# Designing a minibinder against a Homburgvirus terminase small subunit

An arginine stands out in the helical binding site of the Homburgvirus terminase small subunit, where it meets two acidic side chains of a 92-residue starting minibinder. All structures and binding outcomes here are computer predictions, with none measured at the bench.

Target sequence: MPERPSDSDLVHVYTTVNELTNKNFTHLNQAKRALVHLKEIEDGTLPQEKRAQALEELSDSLLRLELNNRRLRSTTVKILSPKYEDKNTDTN

Starting binder: MTLKEKVFFSDLRSGSSIADILIETGNTEKAKEILNEMLDLFLKNPQLPSSPEAREEKLKAFEEVAAKAKEFLGGDPEVKKKLKELIELFKQ

Here is the predicted structure of the unmutated complex.
């Protein structure tokens, strides 16, 4: 029964959280851009022909967000459990 | 901040942004899921954070989640119960 993860294991988990968080913000930016395009189509700034592409980009980015957030939350719950000891990352 | 505090806030920051986009796109039930999971994360980790700077960030993060939950999910008795429990915890 492992009672303590190694320092390397903890660094890896934190790196994974950062990667998933960054990917989520990438997909968030893609979703926001698609919403801007949809607004621009609605107000006539972009042609209606662009609507299908914007909707597909929105749908794809939302799906990727859901999948990645599921992975992020699973990792977060794991590292926050009592099994893992907390580490002070602020040292002077 | 500690490793667990960094993971906790990374998850909350990502989840808050995801909830916002889900609400904007009309995916209210998925947003409710995310917000409920964030409330549960607060409830399961009442001892975090330990530093004064992290406590202020926790309160700010809670207020943002609570405002969204009240505005968009305010009729859900499960959400109301979780908010009441968290408010009592933060009075300490």
């Amino acid at each position: 029964m492992p009672e303590r993860p190694s320092d390397s294991d903890l660094v890896h988990v934190y790196t994974t959280v950062n990667e998933l968080t960054n990917k989520n913000f990438t997909h968030l930016n893609q979703a926001k851009r698609a919403l801007v395009h949809l607004k621009e189509i609605e107000d006539g700034t972009l042609p209606q022909e662009k609507r299908a592409q914007a909707l597909e980009e929105l749908s794809d980015s939302l799906l990727r967000l859901e999948l990645n957030n599921r992975r992020l939350r699973s990792t977060t719950v794991k590292i926050l459990s009592p099994k893992y000891e907390d580490k002070n990352t602020d040292t002077n | 901040m500690t490793l667990k505090e960094k993971v906790f806030f990374s998850d909350l920051r990502s989840g808050s942004s995801i909830a916002d986009i889900l609400i904007e796109t009309g995916n209210t039930e998925k947003a409710k899921e995310i917000l409920n999971e964030m409330l549960d994360l607060f409830l399961k980790n009442p001892q975090l954070p330990s530093s004064p700077e992290a406590r202020e960030e926790k309160l700010k993060a809670f207020e943002e989640v609570a405002a969204k939950a009240k505005e968009f999910l305010g009729g859900d008795p499960e959400v109301k119960k979780k908010l009441k429990e968290l408010i009592e915890l933060f009075k300490q």

That arginine is the target's R73, which forms salt bridges with binder D11 and E37. To one side, binder L3, V7 and F8 cover a largely nonpolar surface that includes target Y14, V17, I79 and L80. To the other, binder I18, I21 and T25 lie against target leucines 28, 35, 58, 62 and 65.

Each mutant is compared with the parent sequence, meaning the best design so far. Replacements always refer to the binder.

## K6W + S14N

It seems that K6W + S14N, placed in the starting sequence, is favorable to predicted binding. Binder K6 touched target Y14 and hydrogen-bonded to T89. Tryptophan gives up that bond but spreads its broad ring over Y14, V17 and N18. At binder position 14, asparagine keeps serine's hydrogen bond to target N24, adds one to T21 and reaches L72. Either could explain the gain, and both are carried forward.

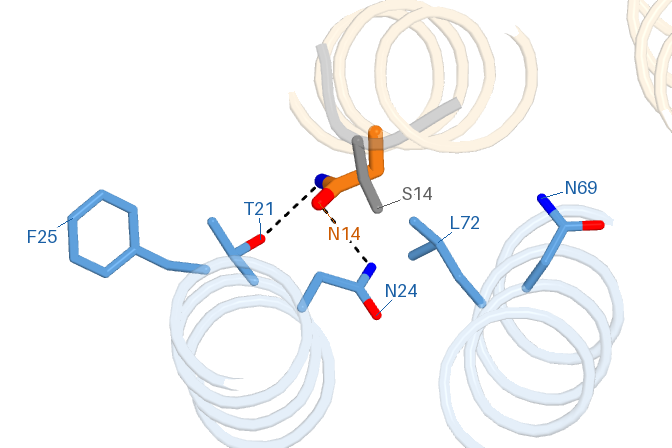
S14N beside target T21, N24 and L72, with the old side chain gray, the new one orange and target residues blue. Here and below, any dashes link polar atoms that lie close in one sampled model; the text follows the consensus of the predictions, so the two can differ.

## K4W + W6Y + T25V

With K4W + W6Y + T25V, predicted affinity falls sharply. Binder W4 adds target L80 to lysine's contact with I79, while Y6 still meets Y14 and V17 and hydrogen-bonds to N18. Binder V25 loses target L62, F8 loses T76 and I79, and N14 loses its bond to T21. The bulky W4 may disturb how the first helix sits, but its effect is not isolated. The parent sequence stays.

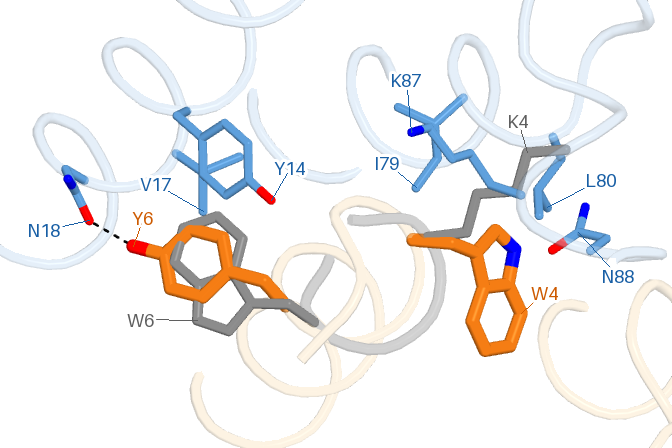
K4W and W6Y with target Y14, V17, N18, I79 and L80.

## E37F + M38W

Carrying E37F + M38W, the binder is severely impaired in predicted binding, and no reliable complex emerges. Binder E37 formed a salt bridge with target R73, which M38 only grazed. Two large rings remove a complementary charge and plausibly crowd the arginine. Neither is kept.

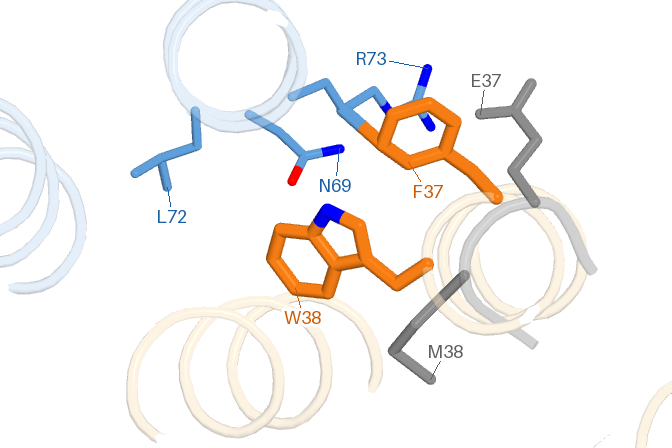
E37F and M38W near target N69, L72 and R73.

## I18L + K58R

The I18L + K58R mutant should, by prediction, bind more tightly than the parent sequence. Leucine, which branches farther from the backbone than isoleucine, keeps target L65 and N69 and also reaches E66. Binder position 58 has no stable target contact with either side chain. Elsewhere, binder M38 settles against target R73, while E37 loses its salt bridge and L41 leaves target L80. These mixed changes offer no clear explanation. Both replacements enter the parent sequence.

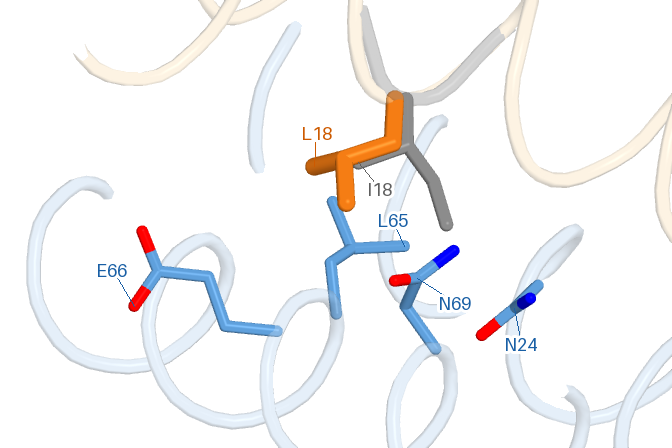
I18L among target N24, L65, E66 and N69.

## L22M + I34L + E37Q

It seems that L22M + I34L + E37Q is strongly unfavorable to predicted binding, leaving the binder without a dependable placement. All three original residues sat at the margin: binder L22 near target L62 and E66, I34 near N69 and R73, and E37 near R73. Such light contacts hardly explain the loss, though altered packing between the binder's own helices might. The mutant is dropped.

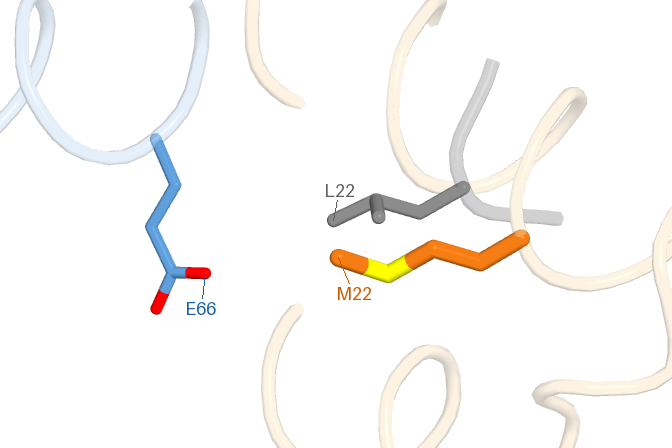
L22M beside target E66.

## K4F + E24V

With K4F + E24V, computed affinity drops steeply. Binder F4 retains target I79 and adds Y84. Binder E24, however, lay against target L35 and formed a salt bridge with K39, whereas the short, uncharged valine merely brushes L35. The lost charge pair may matter, as may having an aromatic ring at position 4 again. The parent sequence stands.

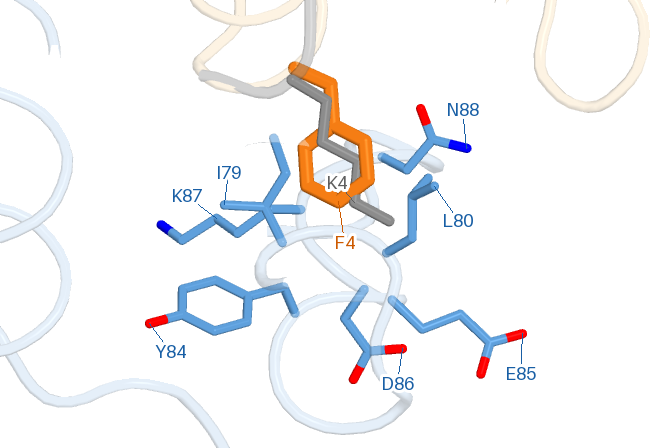
K4F near target I79, L80 and Y84.

## F8S + E24Y

Carrying F8S + E24Y, the binder is greatly weakened in predicted binding and finds no convincing position on the target. Binder F8 covered target T76, I79 and L80, a patch that a small polar serine would leave exposed. Tyrosine also lacks the charge that paired binder E24 with target K39. Both losses could contribute, and neither replacement is retained.

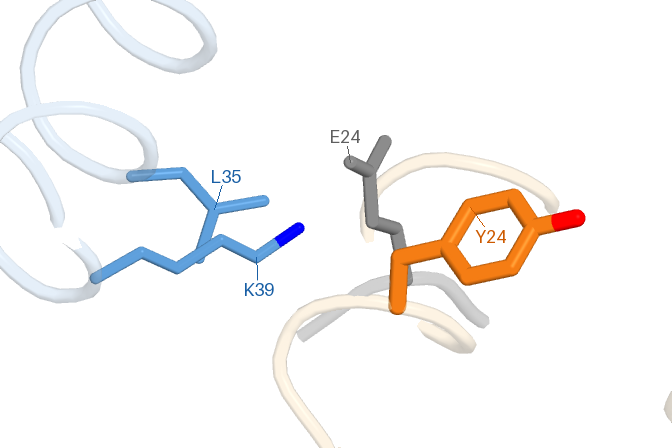
E24Y, laid onto the parent sequence's pose, beside target L35 and K39.

## E24L + K30E

The E24L + K30E mutant is expected to bind about as well as the parent sequence. Binder L24 gives up the salt bridge to target K39 and only skims L35. Binder K30 touched target E66 but sat near the positive R70; glutamate trades that like-charge pairing for another, with E66. The K39 bridge thus looks dispensable, which shifts suspicion in the previous two mutants toward K4F and F8S. The parent sequence is unchanged.

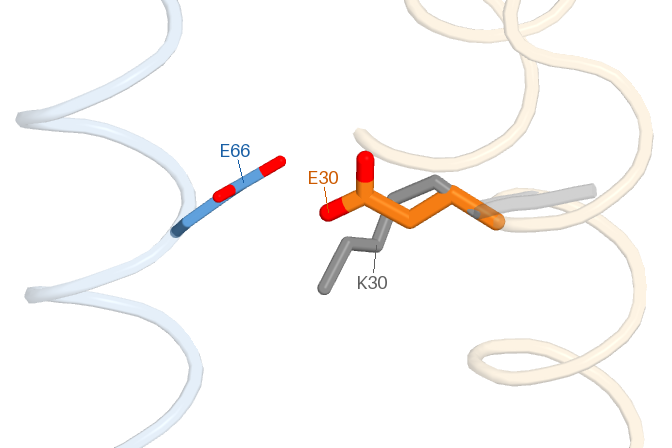
K30E next to target E66.

## K4Q + S10E + L18F

It seems that K4Q + S10E + L18F is inconsequential for predicted binding. Binder Q4 keeps target I79 and hydrogen-bonds to the backbone of Y84. Binder E10 reaches farther than serine, meeting target V17 and bonding to T21, while F18 keeps leucine's partners. Meanwhile binder F8 loses target T76, I79 and L80, so gains and losses may cancel. Nothing is carried forward.

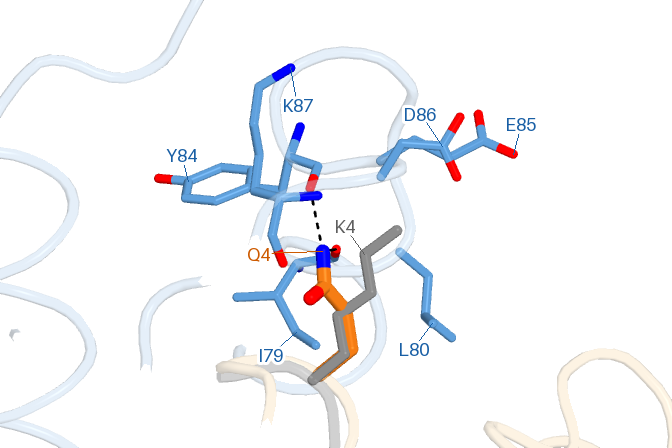
K4Q with target I79, L80 and Y84.

## L3I + W6F

With L3I + W6F, predicted affinity stays about where it was. Binder I3 extends leucine's contact with target V13 to L10, Y14 and I79. The smaller F6 ring keeps target Y14 and V17 but loses N18, and binder F8 slips from T76 and I79. This end of the helix appears to tolerate similar hydrophobic side chains. The parent sequence remains.

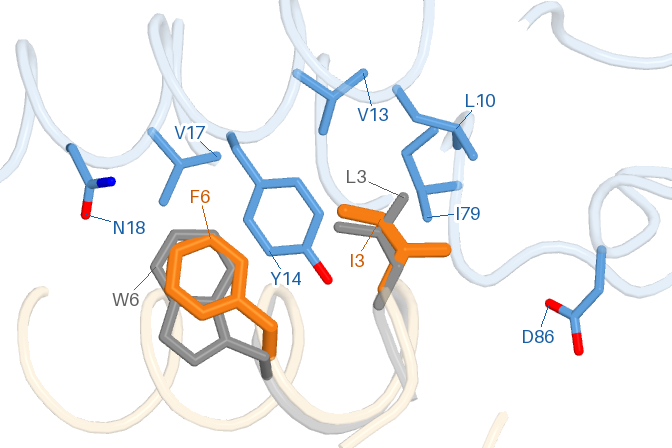
L3I and W6F against target L10, V13, Y14, V17, N18 and I79.

## N14E + E33Q

Carrying N14E + E33Q, the binder is heavily impaired in predicted binding, with no trustworthy bound arrangement. Binder E33 had no persistent target contact, making N14E the likelier cause. Asparagine bonded to target T21 and N24 while resting against L72. Glutamate is longer, cannot donate hydrogen bonds through its charged side chain and is costly to bury. The mutant is set aside.

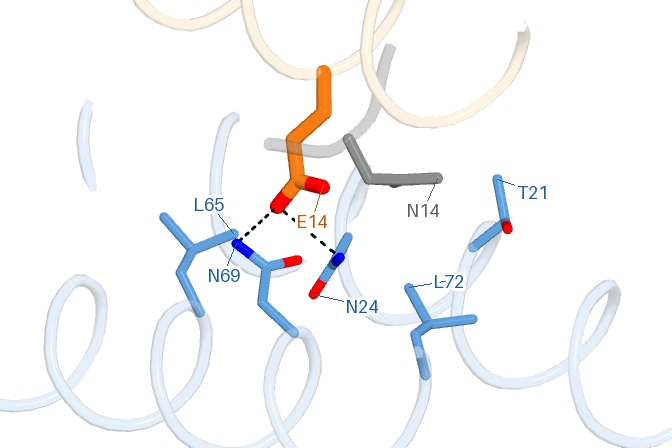
N14E among target T21, N24, N69 and L72.

## G15S + L18I + A61E

The G15S + L18I + A61E mutant should bind more tightly than the parent sequence, according to the prediction. Binder G15 scarcely met target N69, whereas serine hydrogen-bonds to both N69 and R73. Binder E37 regains its salt bridge with R73, and I34 gains a backbone hydrogen bond with it. Position 18 returns to isoleucine, keeping only target L65, and position 61 makes no steady contact. The richer network around R73 is a plausible source of the gain. All three replacements join the parent sequence.

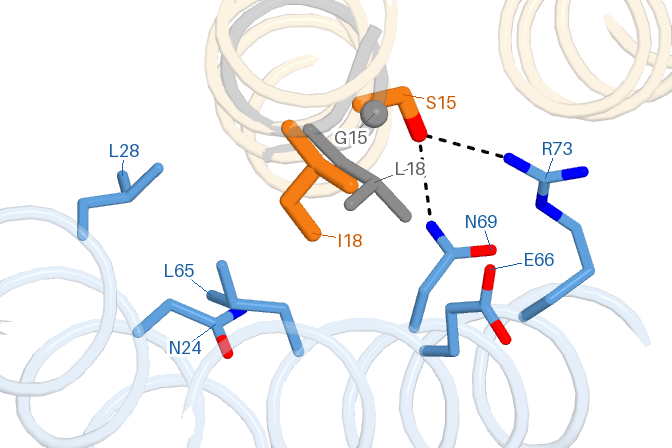
G15S and L18I near target L65, E66, N69 and R73.

## S10V + K30H + L41E

It seems that S10V + K30H + L41E is unfavorable to predicted binding. Binder V10 rests on target V17, and H30 keeps lysine's contact with E66. Binder E41 still meets target V77, but puts a charge where leucine offered a nonpolar match. That mismatch may contribute, along with binder V7 losing target V17 and F8 losing T76 and I79. The parent sequence is retained.

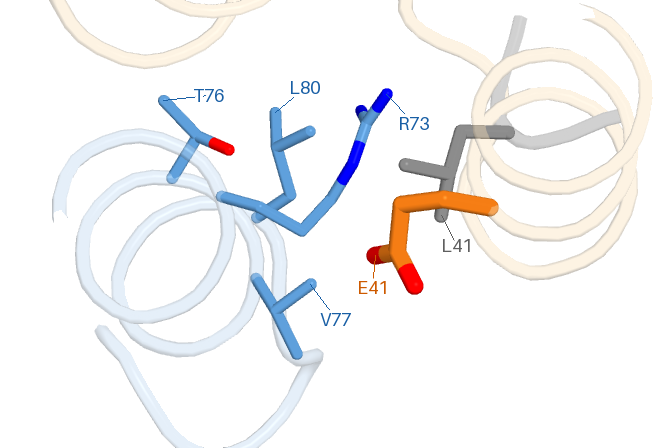
L41E beside target R73, T76, V77 and L80.

## W6K + D11F + N14V

With W6K + D11F + N14V, modelled affinity falls a long way. Lysine at binder position 6 only glances off target Y14. Binder F11 touches target N69, L72, R73 and T76, but cannot reproduce aspartate's salt bridge to R73 or hydrogen bond to T76. Binder V14 touches target N24 without asparagine's hydrogen bonds. Nonpolar contact seems a poor substitute in this polar center, although the lost tryptophan may share the blame. None is kept.

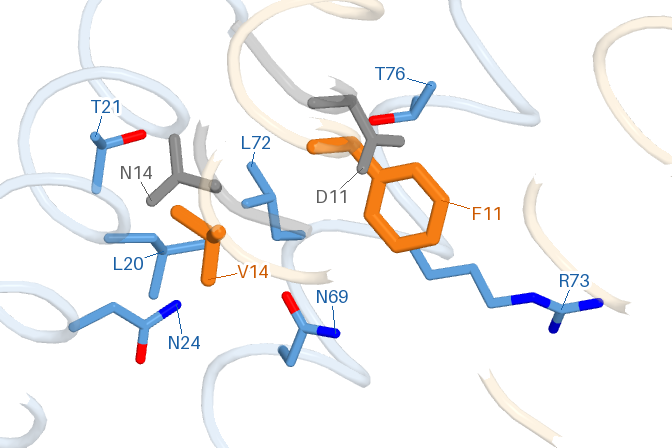
D11F and N14V with target T21, N24, N69, L72, R73 and T76.

## V7L + I21D + K30E

Carrying V7L + I21D + K30E, the binder is much poorer in predicted binding, and its placement becomes uncertain. Binder I21 nestled among target L28, A31 and L62, an unwelcoming setting for aspartate's charge. Leucine may also be too large for the space binder V7 filled between target V17, T76 and I79. K30E appeared earlier in a neutral mutant, so it is less suspect. The parent sequence holds.

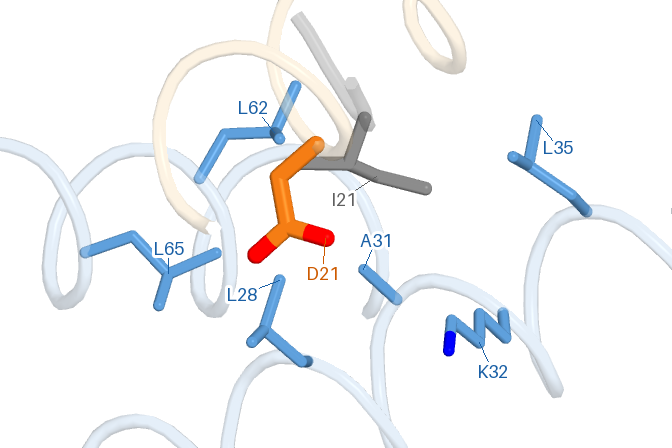
I21D, laid onto the parent sequence's pose, among target L28, A31, L35 and L62.

## F8T + E37Q

The F8T + E37Q mutant is predicted to bind less tightly than the parent sequence. Threonine only grazes target T76 and L80, where phenylalanine covered both along with I79. Binder Q37 reduces the salt bridge with target R73 to a hydrogen bond, and binder I34 and M38 lose their hold on that arginine. Either weakening could account for the decline, and the mutant is discarded.

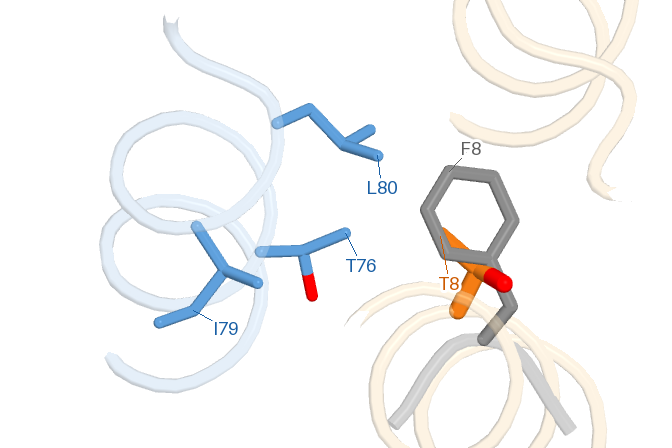
F8T facing target T76, I79 and L80.

## K4Y + S15D

It seems that K4Y + S15D is very unfavorable to predicted binding, with no credible complex. Tyrosine replaces the binder lysine that lay against target I79, and every mutant with a ring here has fared badly. Aspartate might look a good partner for target R73, but it lacks the hydroxyl of binder S15 and adds negative charge near binder D11 and E37. The two effects cannot be separated, and neither replacement is adopted.

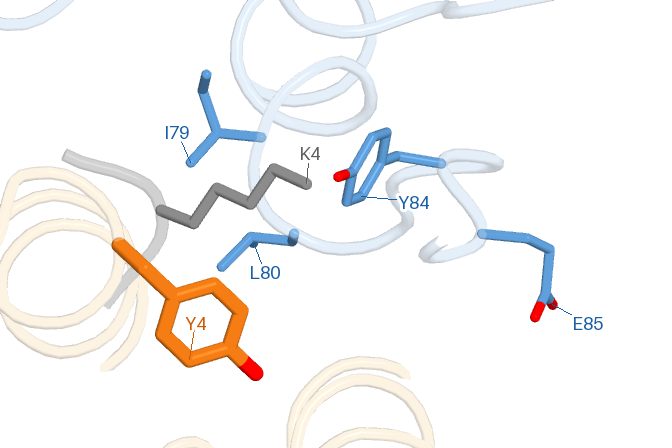
K4Y near target I79, L80, Y84 and E85.

## The resulting design

The best design overall comes from the G15S + L18I + A61E mutant and differs from the start by K6W + S14N + G15S + K58R + A61E. Its predicted binding is far better than the start's, and its interface is modelled with confidence.

Final binder: MTLKEWVFFSDLRNSSSIADILIETGNTEKAKEILNEMLDLFLKNPQLPSSPEAREERLKEFEEVAAKAKEFLGGDPEVKKKLKELIELFKQ

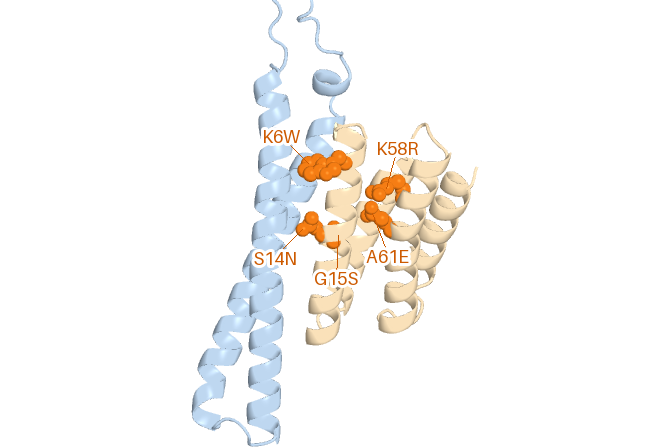
The whole final complex, with the target pale blue, the binder pale orange and side chains that differ from the start as orange spheres.

## What this target wants

The predictions favor a polar center flanked by hydrophobic contacts, though each positional preference is inferred from combined replacements. In the center, they favor acidic binder D11 and E37 around target R73, a small hydroxyl at binder position 15 for target N69 and R73, and asparagine at binder position 14 for target T21 and N24.

On one flank, they favor an aromatic at binder position 6 over target Y14 and V17, a compact V7, and F8 across target T76, I79 and L80. On the other, binder I18, I21 and T25 suit the target's leucine-rich surface. Binder positions 3, 18 and 30 appear to allow some variation.

The predictions argue against aromatic rings at binder position 4, small polar residues at 8, acidic residues at 14, 15, 21 or 41, and bulky nonpolar side chains in place of the acids that meet target R73.